The target is a rhodanese domain-containing protein from Bacteroidota.

Target sequence: MPLLEKQNKSVIEDVNVEKFSTLIAEKKVQLLDVRTPEEWQEGIINEAIKMNYYDDNFSEQLKTLNKNEPIYVYCKSGNRSRKAATQMEEMGFTKIYNLVGGFSAWRGAAKNVSK

Starting antibody Fv, with heavy (H:) and light (L:) chains each numbered sequentially: VH: QVQLQESGPGLVKPSETLSLTCTVSGGSVSSGSYEWGWIRQPPGKGLEWIGSIFYSGFTNYNPSLKSRVTISVDTSKNQFSLKMNSMTAADTAVYYCARIKKYSSGSGSGKSGLPVQYWGQGTLVTVSS VL: QSALTQPPSVSGAPGQRVAISCTGSSANIGGGRYVHWYQQLPRTAPKLLIYGASKRPSGVPDRFSGSQSGTSASLVITGLQPEDEADYFCQSTDSSNDALVFGTGTKVTVL

In silico complex, binder last:
């Protein structure tokens, strides 16, 4: 069955800060911050849902999200969020946007953060 | 109960590719709580992380080795593997496979970590003509 | 990825206390990342000794303790025993890329 897995399998789109900012400007988006509580103290993007990637029950927390709606996910640098995205893809999420460069890139582009 | 066992050749010629496999028993590679790693130790020296893989196939590599390393996972065989191209004498080391646990203490500190919970016994790989 | 700095060696007589420092930076320990410790007996694989700065896995005696503050951590062995003669490594995670970062290692000698 190996060749069937090659076609049209990616539901993950890696996007830069400008595109991520435009996409999350819509109301009622599922915006997920997978950083740590210490990192959240530095601010979050908009009203992101906070789910620490390192939590033992992270996989269970992901089940509370709506798989039929897009997920917009970020971490500090893009690495943890990309891992989370691959996990969400395996769980059946249909569209996932990953912020390239994460919160660091967001701050470097002088975008607003919330507390 | 979880055990990790490295397998592969102990001797590799210069410029050739190292290929190692880690067989996991007493537990499953398919878990969101763990990552699966390769770590090496040159004789008499310290430990160097090579890279890790999540069961979904996502990899994270040591930047200094990334250009010549590939880590893969085969969930049907409960195994993960390391390939390292262009081997030289500097790559002679004991190679360990590892189960890495995602860790957070919950509330309070806000800190997190990736401790290596279990190590394989290690396999010596010598690069020699 | 920069290594965490440890003293090359420490020594003590049986029953005494030894301490091993582990010094990192804001990019790892100081960036909200725990320190973990491993014991490596001669010609064996490392074994997890302390995780989450101070927690002991089952089977590790309470004479091993750990702490962490700022960009540094410490492993303390009280009541030093001959079987504690080993290499000890600290480890943390780089906060920017999730790379595992090991310390340079410390040989503990029991006199």
């Amino acid at each position: 069955m190996p060749l069937l897995e090659k076609q049209n399998k990616s539901v993950i789109e890696d996007v830069n800060v400008e595109k991520f900012s435009t996409l999350i400007a819509e109301k009622k988006v599922q915006l997920l911050d997978v950083r740590t509580p210490e990192e959240w103290q530095e601010g979050i993007i908009n009203e992101a849902i906070k789910m620490n990637y390192y939590d033992d029950n992270f996989s269970e927390q992901l089940k509370t999200l709506n798989k039929n709606e897009p997920i917009y996910v970020y971490c500090k640098s893009g690495n943890r969020s990309r891992k989370a995205a691959t996990q969400m893809e395996e769980m059946g999420f249909t569209k996932i946007y990953n912020l390239v460069g994460g919160f660091s890139a967001w701050r470097g582009a002088a975008k607003n953060v919330s507390k | 109960q979880v055990q990790l066992q490295e397998s592969g050749p102990g001797l590799v010629k210069p410029s050739e590719t190292l290929s190692l496999t880690c067989t996991v028993s007493g537990g499953s590679v398919s878990s969101g709580s763990y990552e699966w790693g390769w770590i090496r130790q040159p004789p008499g020296k310290g430990l160097e992380w090579i890279g890790s893989i999540f069961y979904s196939g996502f990899t994270n590599y040591n930047p200094s080795l990334k250009s010549r390393v590939t880590i893969s996972v085969d969930t049907s065989k409960n195994q993960f593997s390391l390939k390292m191209n262009s081997m030289t004498a500097a790559d002679t080391a004991v190679y360990y496979c590892a189960r890495i646990k995602k860790y957070s203490s919950g509330s309070g500190s806000g800190k997190s970590g990736l401790p290596v919970q279990y190590w394989g016994q290690g396999t010596l790989v010598t690069v020699s003509s | 990825q920069s290594a965490l700095t440890q003293p090359p060696s420490v020594s003590g007589a049986p029953g005494q206390r030894v301490a091993i420092s582990c010094t990192g930076s804001s990019a790892n320990i100081g960036g909200g990342r725990y320190v973990h410790w491993y014991q490596q007996l001669p010609r064996t694989a490392p074994k997890l000794l302390i995780y989450g700065a101070s927690k002991r896995p089952s089977g590790v005696p309470d004479r091993f303790s750990g702490s962490q503050s700022g960009t540094s951590a410490s492993l303390v062995i009280t009541g030093l025993q001959p079987e504690d003669e080993a290499d000890y490594f600290c480890q943390s995670t780089d906060s920017s890329n999730d790379a595992l970062v090991f310390g340079t290692g410390t040989k503990v000698t029991v006199l």

Nothing here was measured: all structures and effects on binding are computed predictions.

Is the binder predicted to bind the target better with H:E35D and H:Y55R?

Yes, better. In CDR-H1, the shorter H:D35 keeps the glutamate's salt bridge to the target's K83 but gives up a hydrogen bond to Y53. In CDR-H2, H:Y55 merely rested against the target's E90, whereas H:R55 pairs with its charge. Nearby, H:F54 shifts from the target's Q87 to T86, and H:S56 loses its hydrogen bond to T86. The new charge pair plausibly helps, though neither swap is tested alone. This candidate becomes the parent sequence, on which further swaps are made.

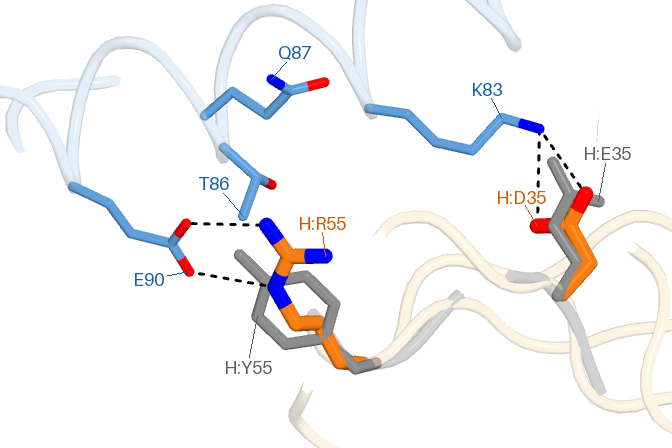
H:Y55R and H:E35D near the target's K83, T86, Q87 and E90, with the old binder laid onto the new pose, old side chains gray, new ones orange and target residues blue. Throughout, dashed lines are the polar contacts of just the one model drawn; the text follows the consensus of the predictions, so the two can differ.

Claim: the candidate with H:D35L and H:K111R is a better predicted binder than the parent sequence. Agree or disagree?

Disagree; it is expected to bind far worse, and the model cannot place it reliably. Leucine cannot replace the salt bridge from H:D35 to the target's K83. H:K111, in CDR-H3, only grazed the target's E38, and arginine preserves its charge. The missing acid is the likelier cause, but the pair does not isolate it. Both swaps are dropped.

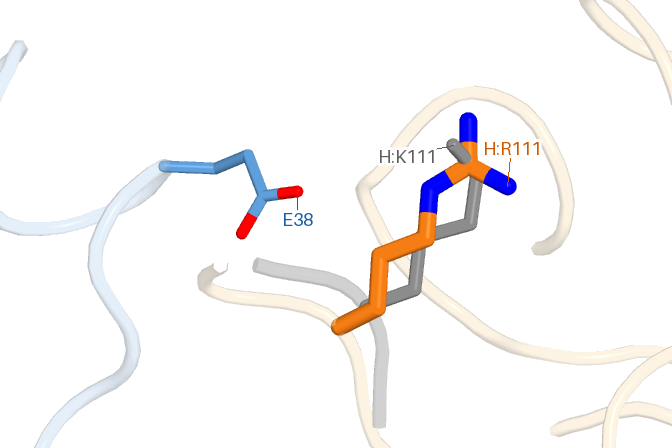
H:K111R near the target's E38, with the variant laid onto the earlier pose.

Do H:K102R and L:S95A together favour predicted binding or disfavour it?

They strongly disfavour it, leaving no dependable pose. H:K102 in CDR-H3 hydrogen-bonds to the backbone of the target's Y53 and D55 and lies against Y53 and Y54. Arginine's broader tip may not fit that arrangement despite having the same charge. L:S95 in CDR-L3 only brushed the target's E39 and K76, though its loss could also matter. The parent sequence stays.

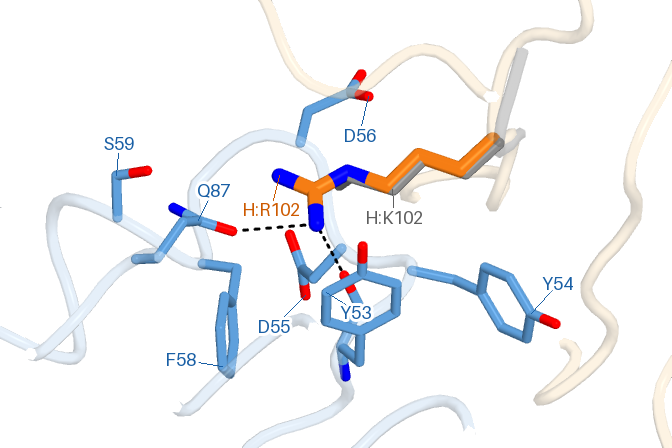
H:K102R among the target's Y53, Y54, D55, D56, F58, S59 and Q87.

True or false: with H:F58W and H:L114I, the binder is predicted to bind less tightly than the parent sequence.

False; it is predicted to bind more tightly. H:F58 in CDR-H2 lay against the target's N79, R82 and K83. Tryptophan stays on R82 and hydrogen-bonds to N79, something phenylalanine's ring cannot do. In CDR-H3, H:I114 touches the target's Y54 just as leucine did. The added bond may explain the gain, but the credit belongs to the pair, and both are carried forward.

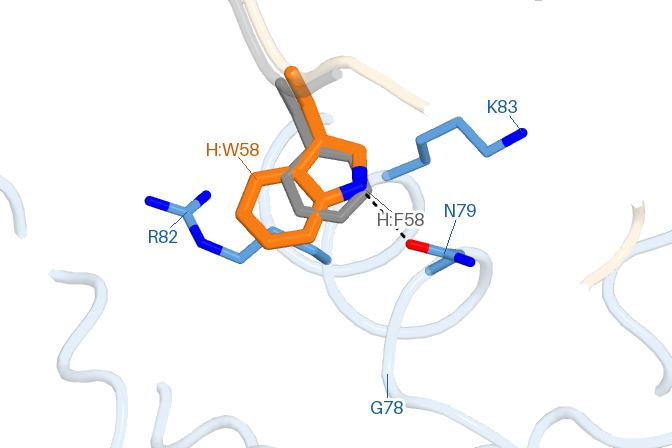
H:F58W beside the target's G78, N79, R82 and K83.

Does the model expect better binding with H:D35N?

No, far worse, with no trustworthy pose. Asparagine is nearly the size of aspartate but is neutral, so it cannot form the salt bridge to the target's K83. This lone swap points to a need for negative charge, which also fits the leucine result and the starting glutamate. H:D35 stays.

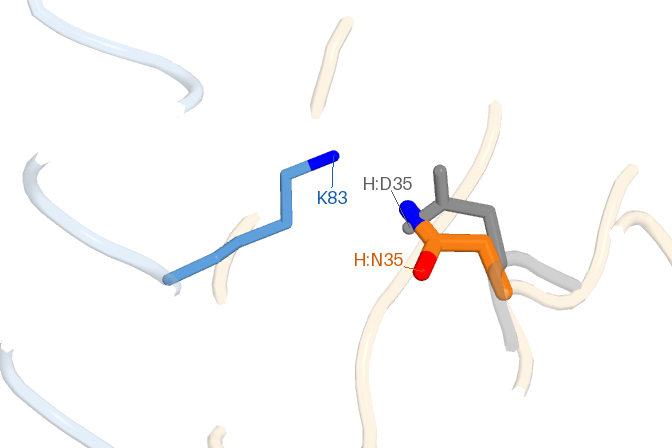
H:D35N near the target's K83, with the variant laid onto the earlier pose.

Claim: H:F54L with H:S56K improves predicted binding over the parent sequence. Agree or disagree?

Disagree; computed binding is far worse, and the placement becomes uncertain. In CDR-H2, H:F54 covers the target's K83 and T86, while H:S56 sits against T86. Leucine offers less flat surface, and lysine brings bulk and positive charge to a helix that already carries R82 and K83. Either could be responsible, and neither is kept.

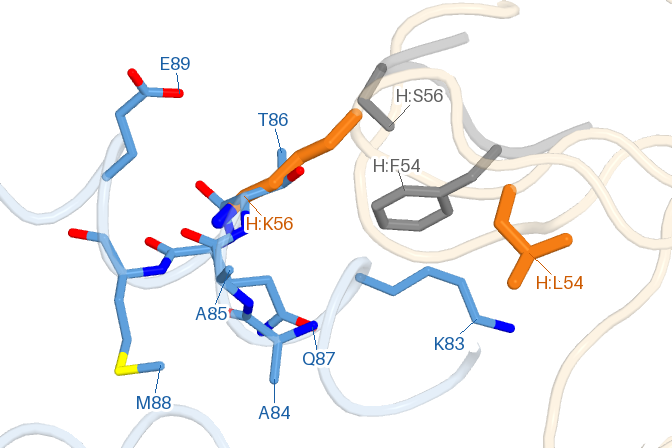
H:F54L and H:S56K along the target's K83 to E89, with the variant laid onto the earlier pose.

In the prediction, does L:D98Y favour binding or disfavour it?

It disfavours it heavily. L:D98 in CDR-L3 hydrogen-bonds to the target's Y54 and forms a salt bridge with R80. With tyrosine, the binder adopts a different pose, and the new ring meets the target's M91. A small acid seems to help hold the original orientation, so the parent sequence keeps it.

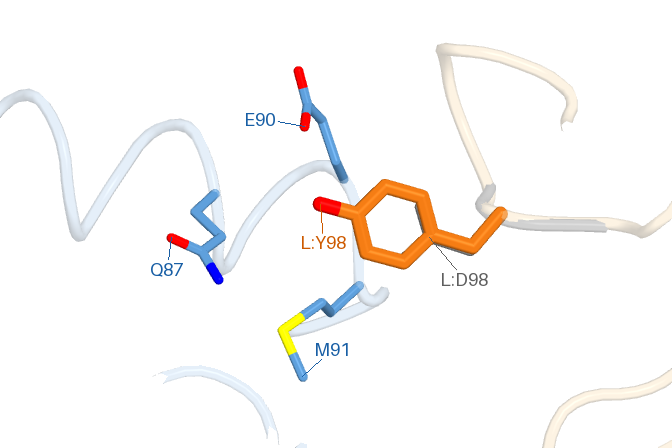
L:D98Y near the target's Q87, E90 and M91, with the old binder laid onto the new pose.

True or false: the candidate with L:G30R and L:G31Q is expected to bind less tightly than the parent sequence.

False; its modelled binding is tighter. Both CDR-L1 glycines only skimmed the target's E38. L:R30 now reaches E42 for a salt bridge, while L:Q31 makes no lasting contact. A long, positive side chain suits this acidic helix, although the two swaps are not separated. Both join the parent sequence.

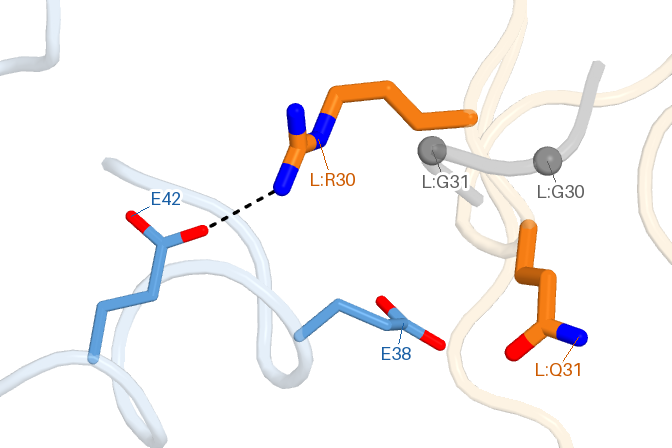
L:G30R and L:G31Q near the target's E38 and E42.

Is predicted binding better with H:P115V?

Yes, far better. Neither proline nor valine at this CDR-H3 position has a steady hold on the target. Elsewhere, L:R33 gains a hydrogen bond to the target's T36 and L:D98 gains one to N79, while H:N60 and the backbone of L:N97 lose theirs to N79. These exchanges do not clearly explain so large a gain; removing proline's backbone constraint may let the loop settle differently. H:V115 is carried forward.

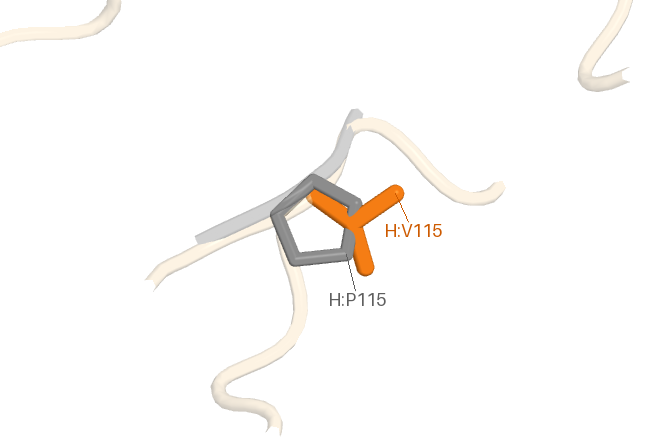
H:P115V, with no target residue close enough to be drawn.

Claim: H:S33I with H:K101F makes a better predicted binder than the parent sequence. Agree or disagree?

Disagree; it is predicted to bind far worse, and no convincing pose emerges. H:S33 in CDR-H1 hydrogen-bonds to the target's Q87, which isoleucine's side chain cannot do. H:K101 in CDR-H3 only just reaches the target's D56, but phenylalanine removes a positive charge near that acid. Hydrophobic groups may suit these polar surroundings poorly. Both swaps are discarded.

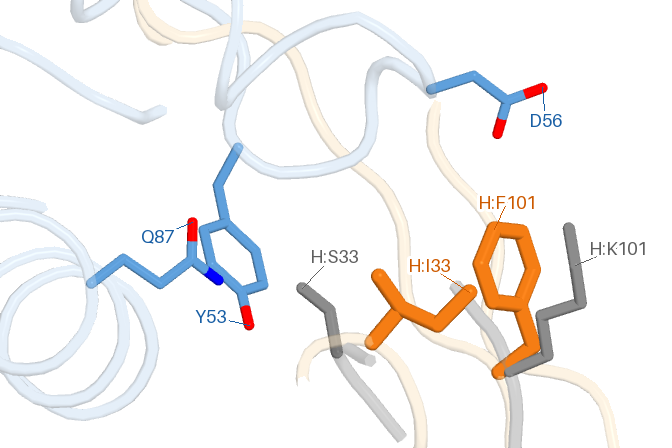
H:S33I and H:K101F near the target's Y53, D56 and Q87, with the variant laid onto the earlier pose.

On the current parent sequence, does H:D35N favour or disfavour modelled binding?

It again disfavours it sharply, and the pose is unreliable. The gains made elsewhere apparently cannot make up for losing the salt bridge to the target's K83. Aspartate remains.

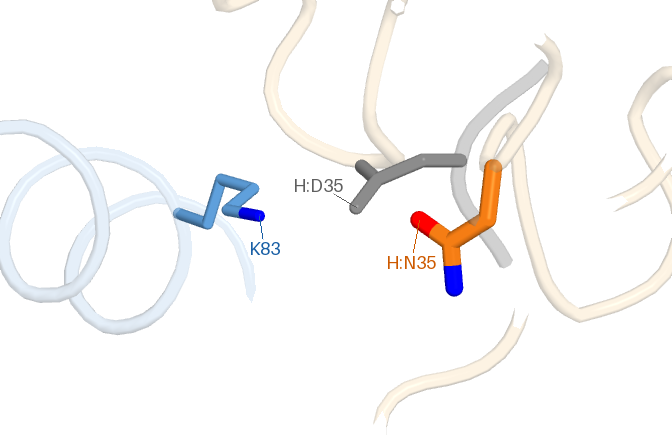
H:D35N beside the target's K83, with the variant laid onto the earlier pose.

True or false: the H:G110V candidate is computed to bind less tightly than the parent sequence.

True, less tightly. H:G110 in CDR-H3 has only a glancing contact with the target's E38, and valine makes no persistent one. So small a change in contacts explains little; the loop may need glycine's flexibility. The swap is dropped.

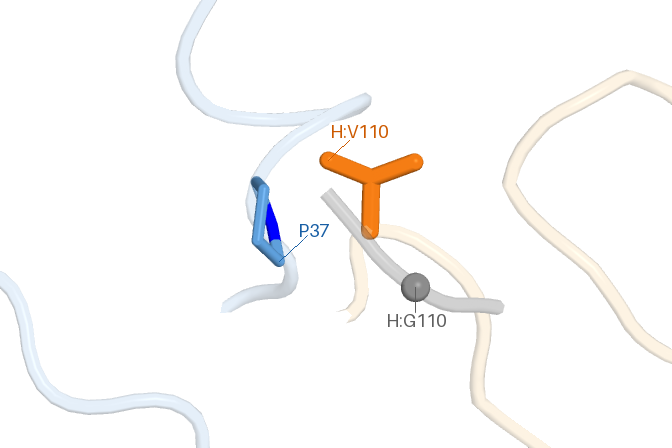
H:G110V near the target's P37.

Is the binder expected to bind better with H:W58F and H:N60D?

No, worse. Phenylalanine again lies against the target's N79, R82 and K83, without tryptophan's hydrogen bond to N79. Also in CDR-H2, H:D60 hydrogen-bonds to N79, which asparagine only touched. Meanwhile, H:K102 loses its bond to the target's D55 backbone, and L:D98 loses its bond to N79. The result fits a preference for tryptophan, though the added acid could contribute. The parent sequence is unchanged.

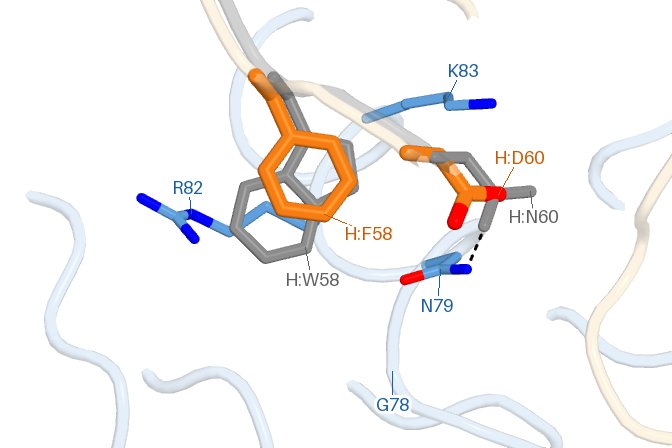
H:W58F and H:N60D around the target's G78, N79, R82 and K83.

Claim: the candidate with H:F54E and L:D98Q beats the parent sequence in predicted binding. Agree or disagree?

Disagree; it is modelled as far worse, and in a different pose. H:F54 had covered the target's K83 and T86, and L:D98 had engaged Y54, N79 and R80. Now both new residues meet the target's R107, H:E54 by a salt bridge and L:Q98 by a hydrogen bond, and H:E54 also bonds to the target's V113 backbone. These new contacts apparently do not make up for the original ones. Neither swap is kept.

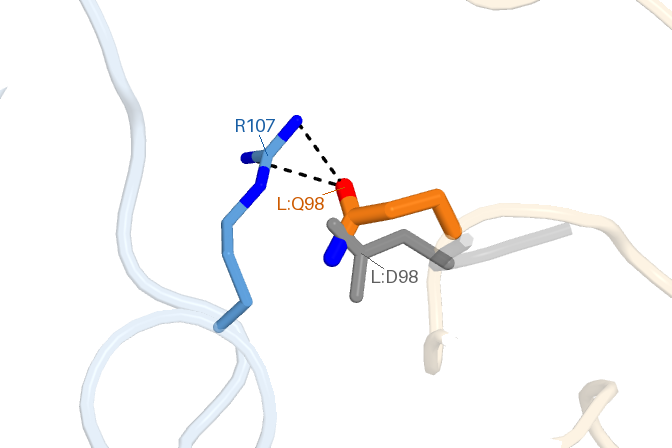
L:D98Q near the target's R107, with the old binder laid onto the new pose.

The best design carries H:E35D, H:Y55R, H:F58W, H:L114I, H:P115V, L:G30R and L:G31Q. It has a confidently modelled interface and is predicted to bind far better than the start.

Its sequence: VH: QVQLQESGPGLVKPSETLSLTCTVSGGSVSSGSYDWGWIRQPPGKGLEWIGSIFRSGWTNYNPSLKSRVTISVDTSKNQFSLKMNSMTAADTAVYYCARIKKYSSGSGSGKSGIVVQYWGQGTLVTVSS VL: QSALTQPPSVSGAPGQRVAISCTGSSANIRQGRYVHWYQQLPRTAPKLLIYGASKRPSGVPDRFSGSQSGTSASLVITGLQPEDEADYFCQSTDSSNDALVFGTGTKVTVL

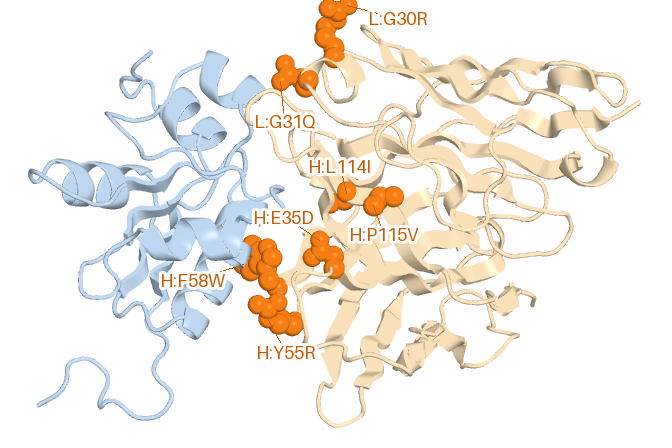
The whole final complex, with the target pale blue, the binder pale orange and side chains that differ from the start as orange spheres.

Against this target, the predictions most clearly favour two acids: H:D35 facing the target's K83, and L:D98 engaging R80, Y54 and N79. They also favour valine over proline at H:115 and glycine over valine at H:110, perhaps for the shape of CDR-H3.

With less certainty, because these swaps came in pairs, they favour arginine at H:55 for the target's E90, tryptophan at H:58 for N79 and R82, and phenylalanine at H:54 over K83 and T86. The same goes for serines at H:33 and H:56, by the target's Q87 and T86, and lysine at H:102 along Y53 to D55. Positive charge appears to suit the target's acidic helix: L:R33 pairs with E39, and L:R30 can reach E42, though that bridge is not among the final model's main contacts.

The predictions argue against neutralising either key acid, adding hydrophobic bulk at polar contacts, or trading the established pose for new contacts elsewhere on the target.